# Fitting a helical minibinder to a bacterial resolvase HTH domain-containing protein

The surface in question is a strip of alanines, leucines and isoleucines on neighboring helices, bordered by loops and charged side chains. It belongs to our target, a bacterial resolvase HTH domain-containing protein, and an 89-residue minibinder covers it with its second and third helices.

Target sequence: MTPQEAKTILDFLADGVNPETGEVLSGQNLYNQPRIIRALFLASSALEVRTRKEMKKKGLPANAGKPWSEEEDNRLLAAYDGGLPIPELAEAHGRTRSAISSRLVKFGRLEEDAAVSRRA

Starting binder: SNLSRKEMMKIIEMYIKFLDKLLKDKKLPKSFKKFAEALKVVLEVIYEDMKDMDDEELEKEYREFFKAFRELIEFLMKLIKKHKKKKKQ

Predicted starting complex, target first:
């Protein structure tokens, strides 16, 4: 699990969403406690500082130019199908928005024209 | 009370060991394992970041973190306990 994947999970839990199914965790009072939501944000923020530090060192996203694994492809498709927008997908995967769009086109989730138009 | 760098690192190592045991539990729901795995990643990131900090910066940056992280561990334990109670019934 990458730091960006972990951050996504913690952010979903803080928003009251099951990160595995995308279902709202309504009726689960344990997740809606202000102390727990704040603690999830503090843990998530610790990962954000690390990600920013690594990006500053290289000037590129962490996984830019790296090959895609089957596991990462499945995470991408699940998150996209669950409604996560391309900027958040790029951040979560440590890749450029262009790389995300191109991969979604390859799997038939986007049309080639739509991917080019969203690049701007 | 103020935690030293050495004490903080030992606490992190203890939590990672605990989370690793949870991740090996085949009876635990996948959602709880994803939560435990995410918490482990947070600890691993912080453990490495602490190597580049002086003691003053480390206390300032992580004092509230360890308080909050303990609450997350207790919360995860509470979820697991409730789940195991439900399965016994």
């Amino acid at each position: 699990m990458t730091p960006q994947e972990a951050k996504t999970i913690l952010d979903f839990l803080a928003d009251g969403v099951n990160p595995e199914t995308g279902e709202v965790l309504s009726g689960q009072n344990l997740y809606n406690q202000p102390r727990i939501i704040r603690a999830l944000f503090l843990a998530s923020s610790a990962l954000e500082v690390r990600t920013r530090k690594e990006m500053k060192k290289k000037g590129l996203p962490a996984n830019a130019g790296k090959p895609w694994s089957e596991e990462e492809d499945n995470r991408l498709l699940a998150a996209y199908d669950g409604g996560l927008p391309i900027p958040e997908l790029a951040e979560a995967h440590g890749r450029t928005r262009s790389a995300i769009s191109s991969r979604l086109v390859k799997f038939g989730r986007l049309e080639e024209d739509a991917a080019v138009s969203r690049r701007a | 009370s103020n935690l030293s760098r050495k004490e903080m690192m030992k606490i992190i190592e203890m939590y990672i060991k605990f989370l690793d045991k949870l991740l090996k539990d085949k009876k635990l729901p996948k959602s709880f394992k994803k939560f435990a795995e995410a918490l482990k990643v947070v600890l691993e990131v912080i453990y490495e970041d602490m190597k580049d900090m002086d003691d003053e910066e480390l206390e300032k940056e992580y004092r509230e973190f360890f308080k909050a992280f303990r609450e997350l561990i207790e919360f995860l334990m509470k979820l697991i306990k409730k789940h195991k109670k439900k399965k016994k019934q």

All structures and binding effects here come from computational prediction, not experiment. Each round edits the baseline, meaning the best design so far. Target residues are marked as such; all others belong to the binder.

## The hydrophobic strip and its bordering loops

What does D52L+L72F do? Asp52 has no steady target contact, while Leu72 rests on target Ala39 and Leu40. The pair ranks far lower, and the calculation cannot place the binder reliably. Phenylalanine may crowd the target helix, but that remains a guess.

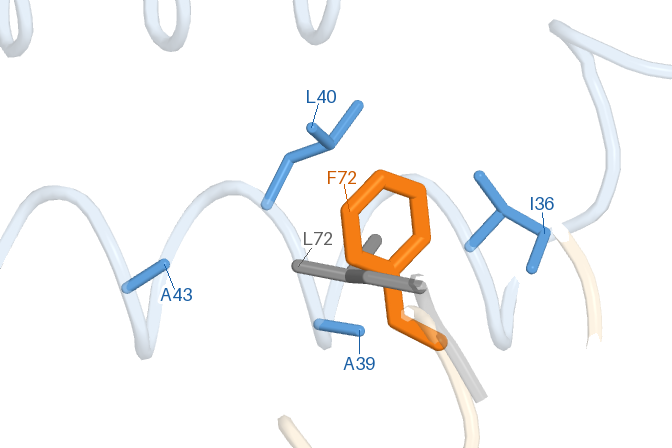
L72F, overlaid on the baseline pose near target Ala39 and Leu40, with the old side chain gray, the new one orange and target residues blue. Here and below, any dashes link polar atoms that lie close in one sampled model; only those that persist from model to model count as bonds in the text.

How about F35L+L72Y+L79I? Alongside Leu72, this changes Phe35, which covers target Leu10, Leu13 and Leu40, and Leu79, which meets target Tyr31. The calculation disfavors it. Leu35 touches target Leu13 and Tyr31, Ile79 meets target Leu30, and Tyr72 trades target Leu40 for Ile36. Nearby Ala68 loses target Ala39, suggesting that the larger ring displaces helix 3.

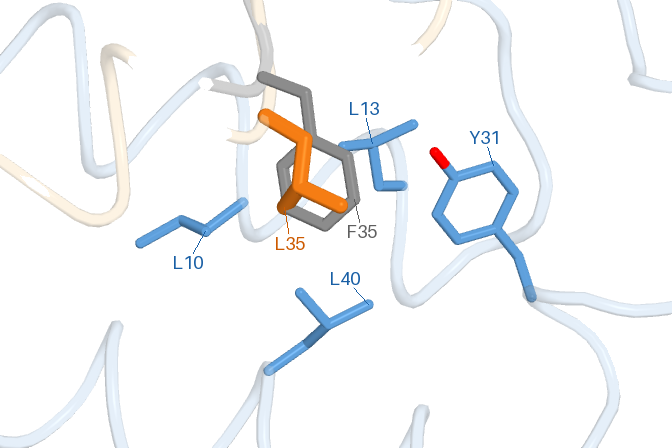
F35L among target Leu10, Leu13, Tyr31 and Leu40.

Where does K34T+Y47H+K82R land? Lys34 lies against target Ile9 and Glu20, Tyr47 has no steady partner, and Lys82 grazes target Leu30. The variant ranks higher and becomes the baseline. Thr34 keeps target Ile9 and hydrogen-bonds to target Glu20, Arg82 settles on target Leu30, and His47 stays unengaged. Threonine's methyl and hydroxyl plausibly suit this partly greasy, partly polar spot, though the credit is shared.

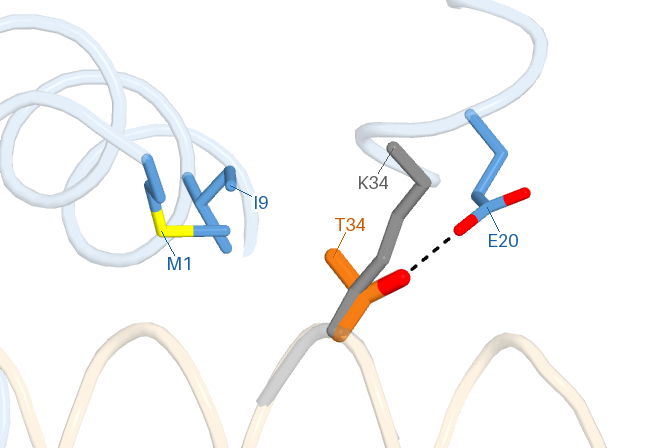
K34T near target Met1, Ile9 and Glu20, with the old binder overlaid on the new pose.

What comes of F35L+E44Q+K51A? Phe35 now touches target Leu10, Leu13, Tyr31 and Leu40; Glu44 and Lys51 make no lasting contact. The set is predicted to strengthen binding and is carried forward. Leu35 only brushes those partners, and the other edited residues remain unengaged. Elsewhere, Glu48 gains a salt bridge to target Arg50, and Asp49 hydrogen-bonds to that arginine's backbone, so the benefit may be indirect.

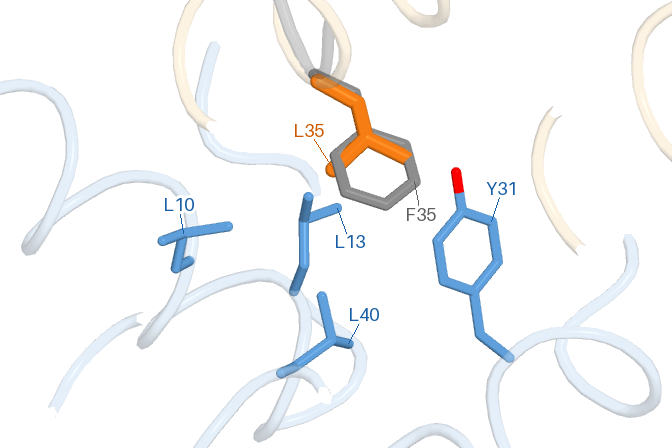
F35L beside target Leu10, Leu13, Tyr31 and Leu40.

## The central helices and their charged flanks

How does V42Y+D49Q+R82V fare? Val42 sits on target Ala43 and Leu47, Asp49 engages target Arg50, and Arg82 leans on target Leu30. It is strongly disfavored. Tyr42 adds target Ala46, but Ile46 loses it, Gln49 lacks the backbone hydrogen bond, and Val82 hardly reaches its partner. A ring in a tight space and a missing negative charge could both contribute.

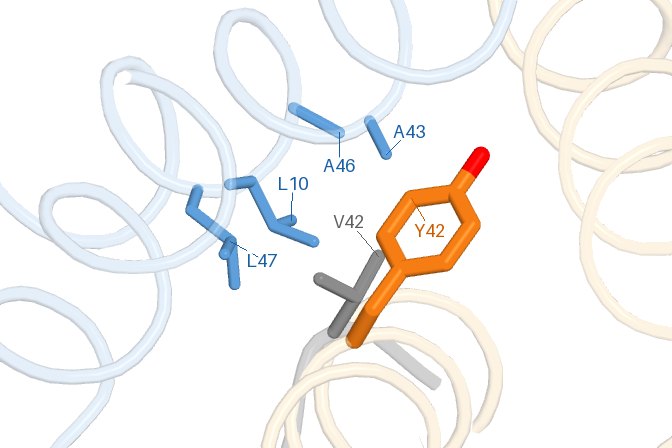
V42Y with target Leu10, Ala43, Ala46 and Leu47.

What happens with I46P+D52H+L72F? Ile46 touches target Ala46, Asp52 now pairs with target Lys57, and Leu72 covers target Ala39 and Leu40. The design ranks far lower. Phe72 adds target Ile36, but positions 46 and 52 disengage, and Val45 loses target Pro3 and Leu47. Proline cannot donate a backbone hydrogen bond and may distort helix 2.

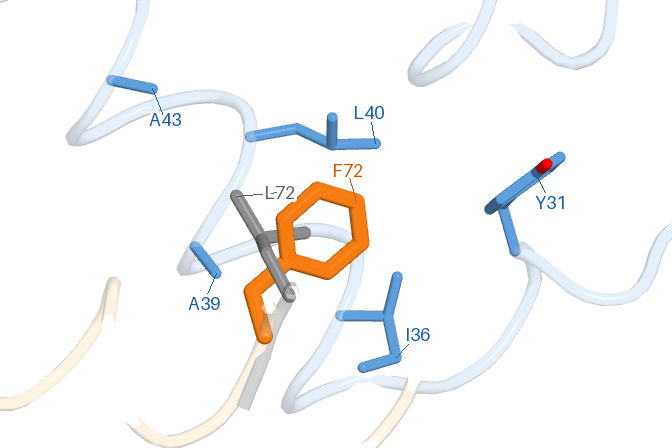
L72F amid target Tyr31, Ile36, Ala39, Leu40 and Ala43.

And F65V+E71D+F75W? Phe65 lies over target Ala43 and Ala46, Glu71 pairs with target Arg35, and Phe75 meets target Leu30, Tyr31 and Ile36. These edits are predicted to weaken binding. Asp71 keeps the salt bridge, Val65 touches target Leu42 and Ala46, and Trp75 loses target Tyr31. Helix 2 contacts change too, hinting that the whole binder sits differently.

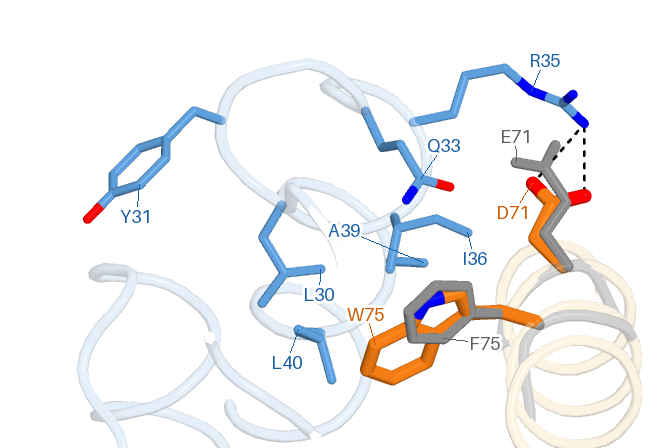
F75W and E71D near target Leu30, Tyr31, Arg35 and Ile36.

What is the effect of V42I+D49E? Val42 contacts target Ala43 and Leu47, and Asp49 holds target Arg50. The pair ranks lower. Ile42 leaves target Ala43 for Ala6 and Leu10, while Glu49 exchanges the backbone hydrogen bond for salt bridges to target Arg50 and Lys53. The new charge pairs apparently do not make up for the altered fit.

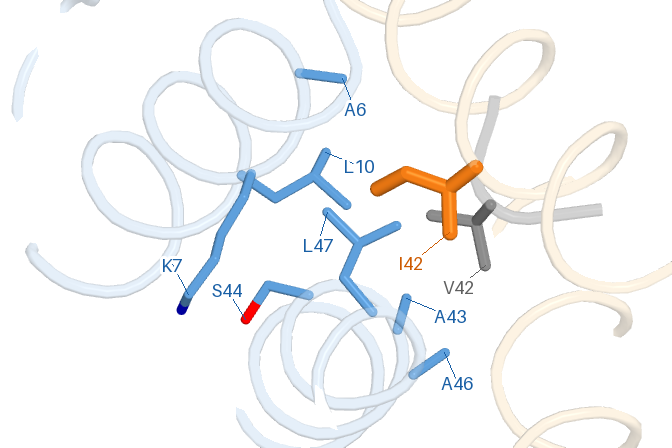
V42I surrounded by target Ala6, Leu10, Ala43 and Leu47.

How does A38L+E64A+F65V compare? Ala38 nestles among target Ala6, Ile9 and Leu10, Glu64 pairs with target Arg38, and Phe65 covers target Ala43 and Ala46. Predicted binding weakens sharply. Leu38 also reaches target Met1, but Ala64 loses the salt bridge and Val65 makes only glancing contact. Thr34 slips off target Ile9 and Lys30 off target Glu20, as might happen if leucine props helix 2 away.

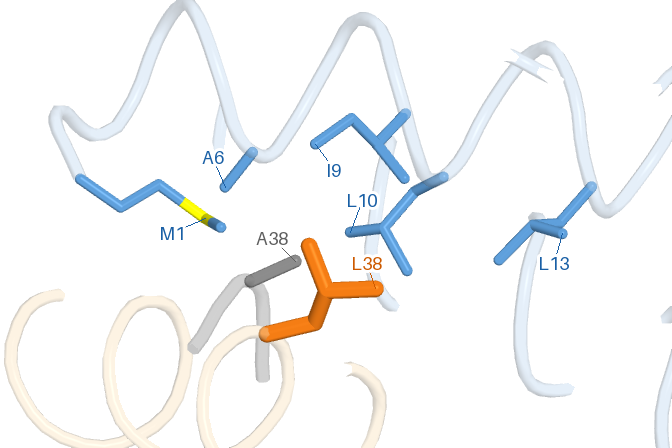
A38L with target Met1, Ala6, Ile9, Leu10 and Leu13.

What about E37Y+V41S+D49N? Glu37 touches target Met1, Val41 covers target Met1, Pro3 and Ala6, and Asp49 meets target Arg50. The calculation heavily disfavors the set and finds no trustworthy binding arrangement. Losing both hydrophobic surface and a negative charge is a possible cause, with no contacts to confirm it.

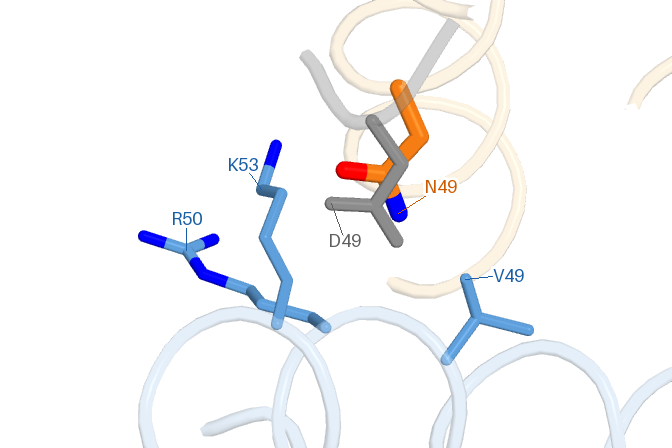
D49N, overlaid on the baseline pose near target Val49, Arg50 and Lys53.

## Around the target's basic patch

Where does M53V+F69S rank? Met53, in a loop, skims target Val49, and Phe69 has no steady target contact. It ranks higher, and both edits join the baseline. Neither new residue holds the target, but Phe65 gains target Ser45 and Val49, and Glu71 gains target Ala39. Some helix 2 contacts fade, including Asp49's backbone hydrogen bond. The smaller side chains may let helix 3 settle more comfortably.

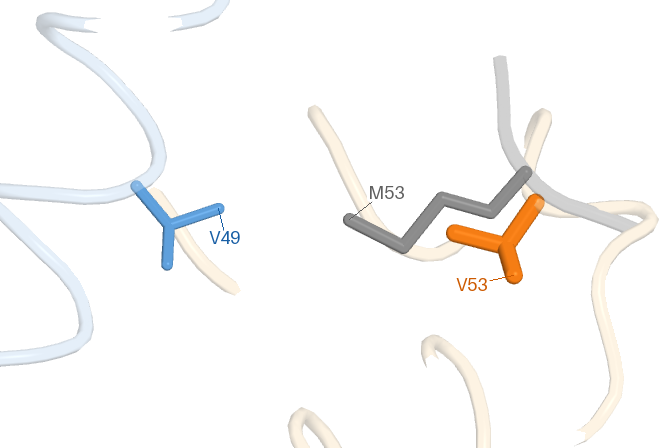
M53V beside target Val49.

What follows from L3P+K10E+D52A? Leu3 and Lys10 do not engage the target, while Asp52 now forms a salt bridge with target Lys53. The variant is disfavored. None of the new residues makes steady contact. The missing bridge is the visible suspect, although the other edits could affect the binder's own fold.

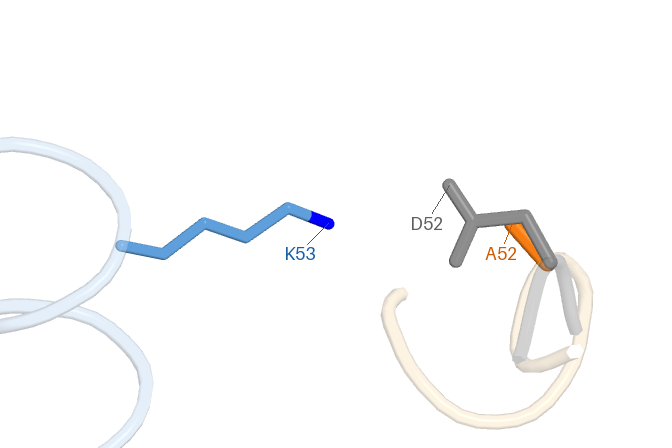
D52A beside target Lys53.

How does the calculation treat K30H+V42K+D49P? Lys30 touches target Glu20, Val42 rests on target Ala43 and Leu47, and Asp49 now bridges target Arg50 and Lys53. The set ranks far lower. His30 hydrogen-bonds to target Glu20 and Lys42 to the backbone of target Ala43, Ser44 and Ala46, but the salt bridges from positions 48, 49 and 52 vanish. A charge in the hydrophobic strip and a helical proline probably outweigh the new bonds.

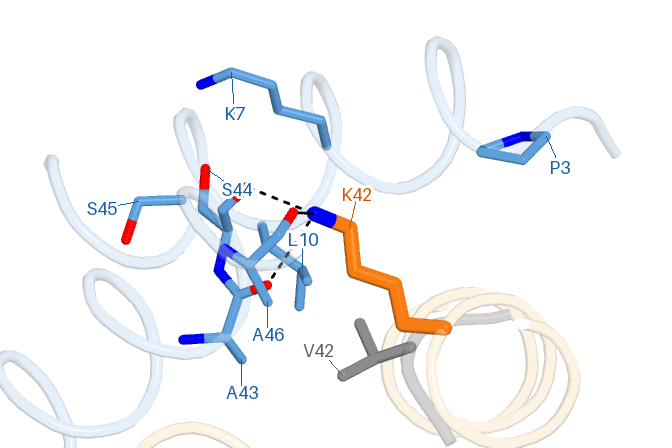
V42K near target Leu10, Ala43, Ser44 and Ala46.

## The rim of the interface

What does K30R+I46L bring? Lys30 lies against target Glu20, and Ile46 now only grazes target Ala46. The ranking is essentially unchanged, so the baseline stays. Arg30 adds a salt bridge to target Glu20, and Leu46 remains marginal. Competition from water may limit the value of this charge pair.

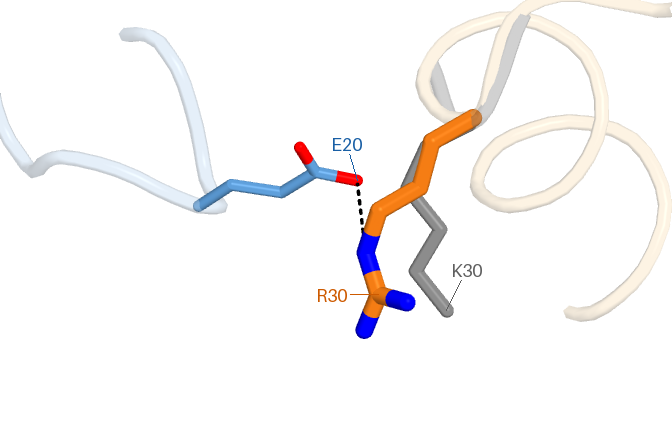
K30R beside target Glu20.

How does L35F+F65Y do? Leu35 touches target Tyr31, while Phe65 spans target Leu42, Ser45, Ala46 and Val49. Predicted binding stays about level, and neither edit is kept. Phe35 regains target Leu10, Leu13 and Leu40, but Tyr65 loses target Leu42 and Val49. The effects could cancel, or both could be small.

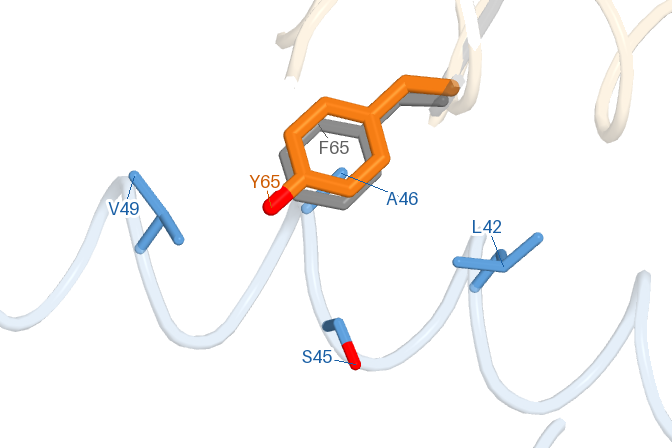
F65Y with target Leu42, Ser45, Ala46 and Val49.

What if the edits are E64P+F65Y+H83Y? Glu64 now brushes target Leu42, Phe65 covers the same patch, and His83 has no steady partner. The calculation shows no clear preference, leaving the baseline in place. Tyr65 again keeps only target Ser45 and Ala46, while Pro64 and Tyr83 add no contact. A new hydrogen bond from Tyr62 to target Lys53 may offset that lysine's lost bridges to Asp49 and Asp52.

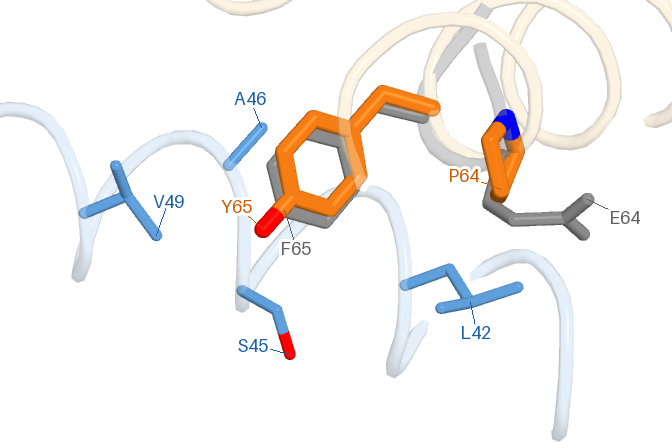
F65Y and E64P near target Leu42, Ser45, Ala46 and Val49.

And what of F75L+L79Q? Phe75 contacts target Leu30, Tyr31 and Ile36, and Leu79 now touches target Leu30. The pair ranks about the same and is not adopted. Both new side chains keep those partners, suggesting that this patch does not require an aromatic ring.

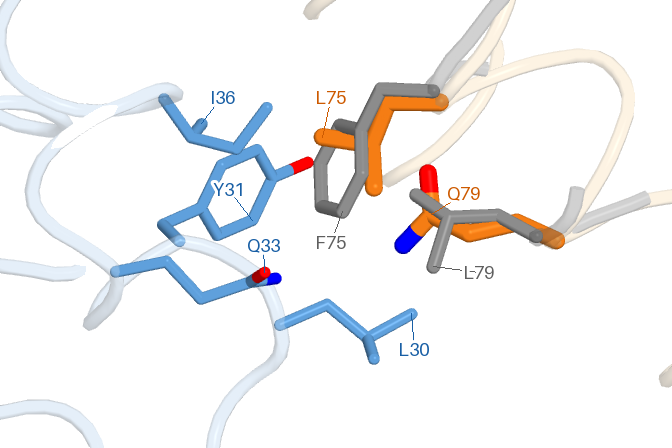
F75L and L79Q with target Leu30, Tyr31, Gln33 and Ile36.

## What this surface wants from a binder

The best design carries K34T+Y47H+K82R, F35L+E44Q+K51A and M53V+F69S. It ranks far above the start, with a confidently predicted interface.

Its sequence: SNLSRKEMMKIIEMYIKFLDKLLKDKKLPKSFKTLAEALKVVLQVIHEDMADVDDEELEKEYREFFKASRELIEFLMKLIKRHKKKKKQ

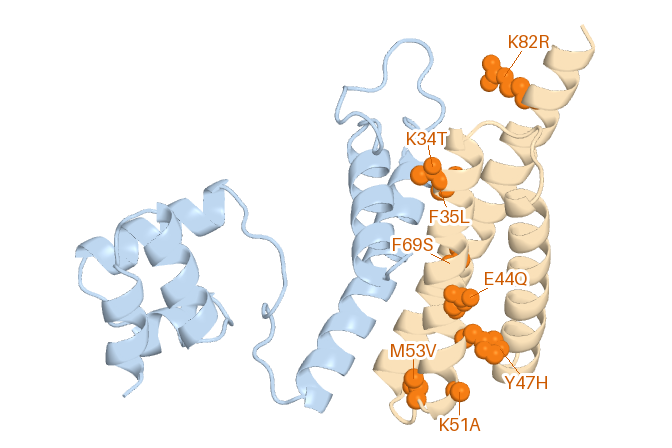
The whole final complex, with the target pale blue, the binder pale orange and side chains that differ from the start as orange spheres.

The predictions favor compact hydrophobic side chains in the center: Ala38, Val41, Val42 and Val45 on helix 2, and Ala68 and Leu72 on helix 3. Nearby, they favor a ring at 65, where tyrosine is tolerated and valine appears only in lower-ranked designs. Either leucine or phenylalanine can serve at 35 and 75.

At the edges, the favored design sets Thr34 against target Ile9 and Glu20, Arg82 on target Leu30, and Glu71 opposite target Arg35. Acidic Glu48, Asp49 and Asp52 face target Arg50 and Lys53, and every variant replacing Asp49 or Asp52 ranks lower. Residues without direct contact can matter too, as the smaller pair at 53 and 69 shows.

The calculations argue against extra bulk at 38 or 42, a charge at 42, serine at 41, aromatics at 72 and proline within helix 2. Because every round combines edits, these are patterns across designs, and no single substitution is proven responsible.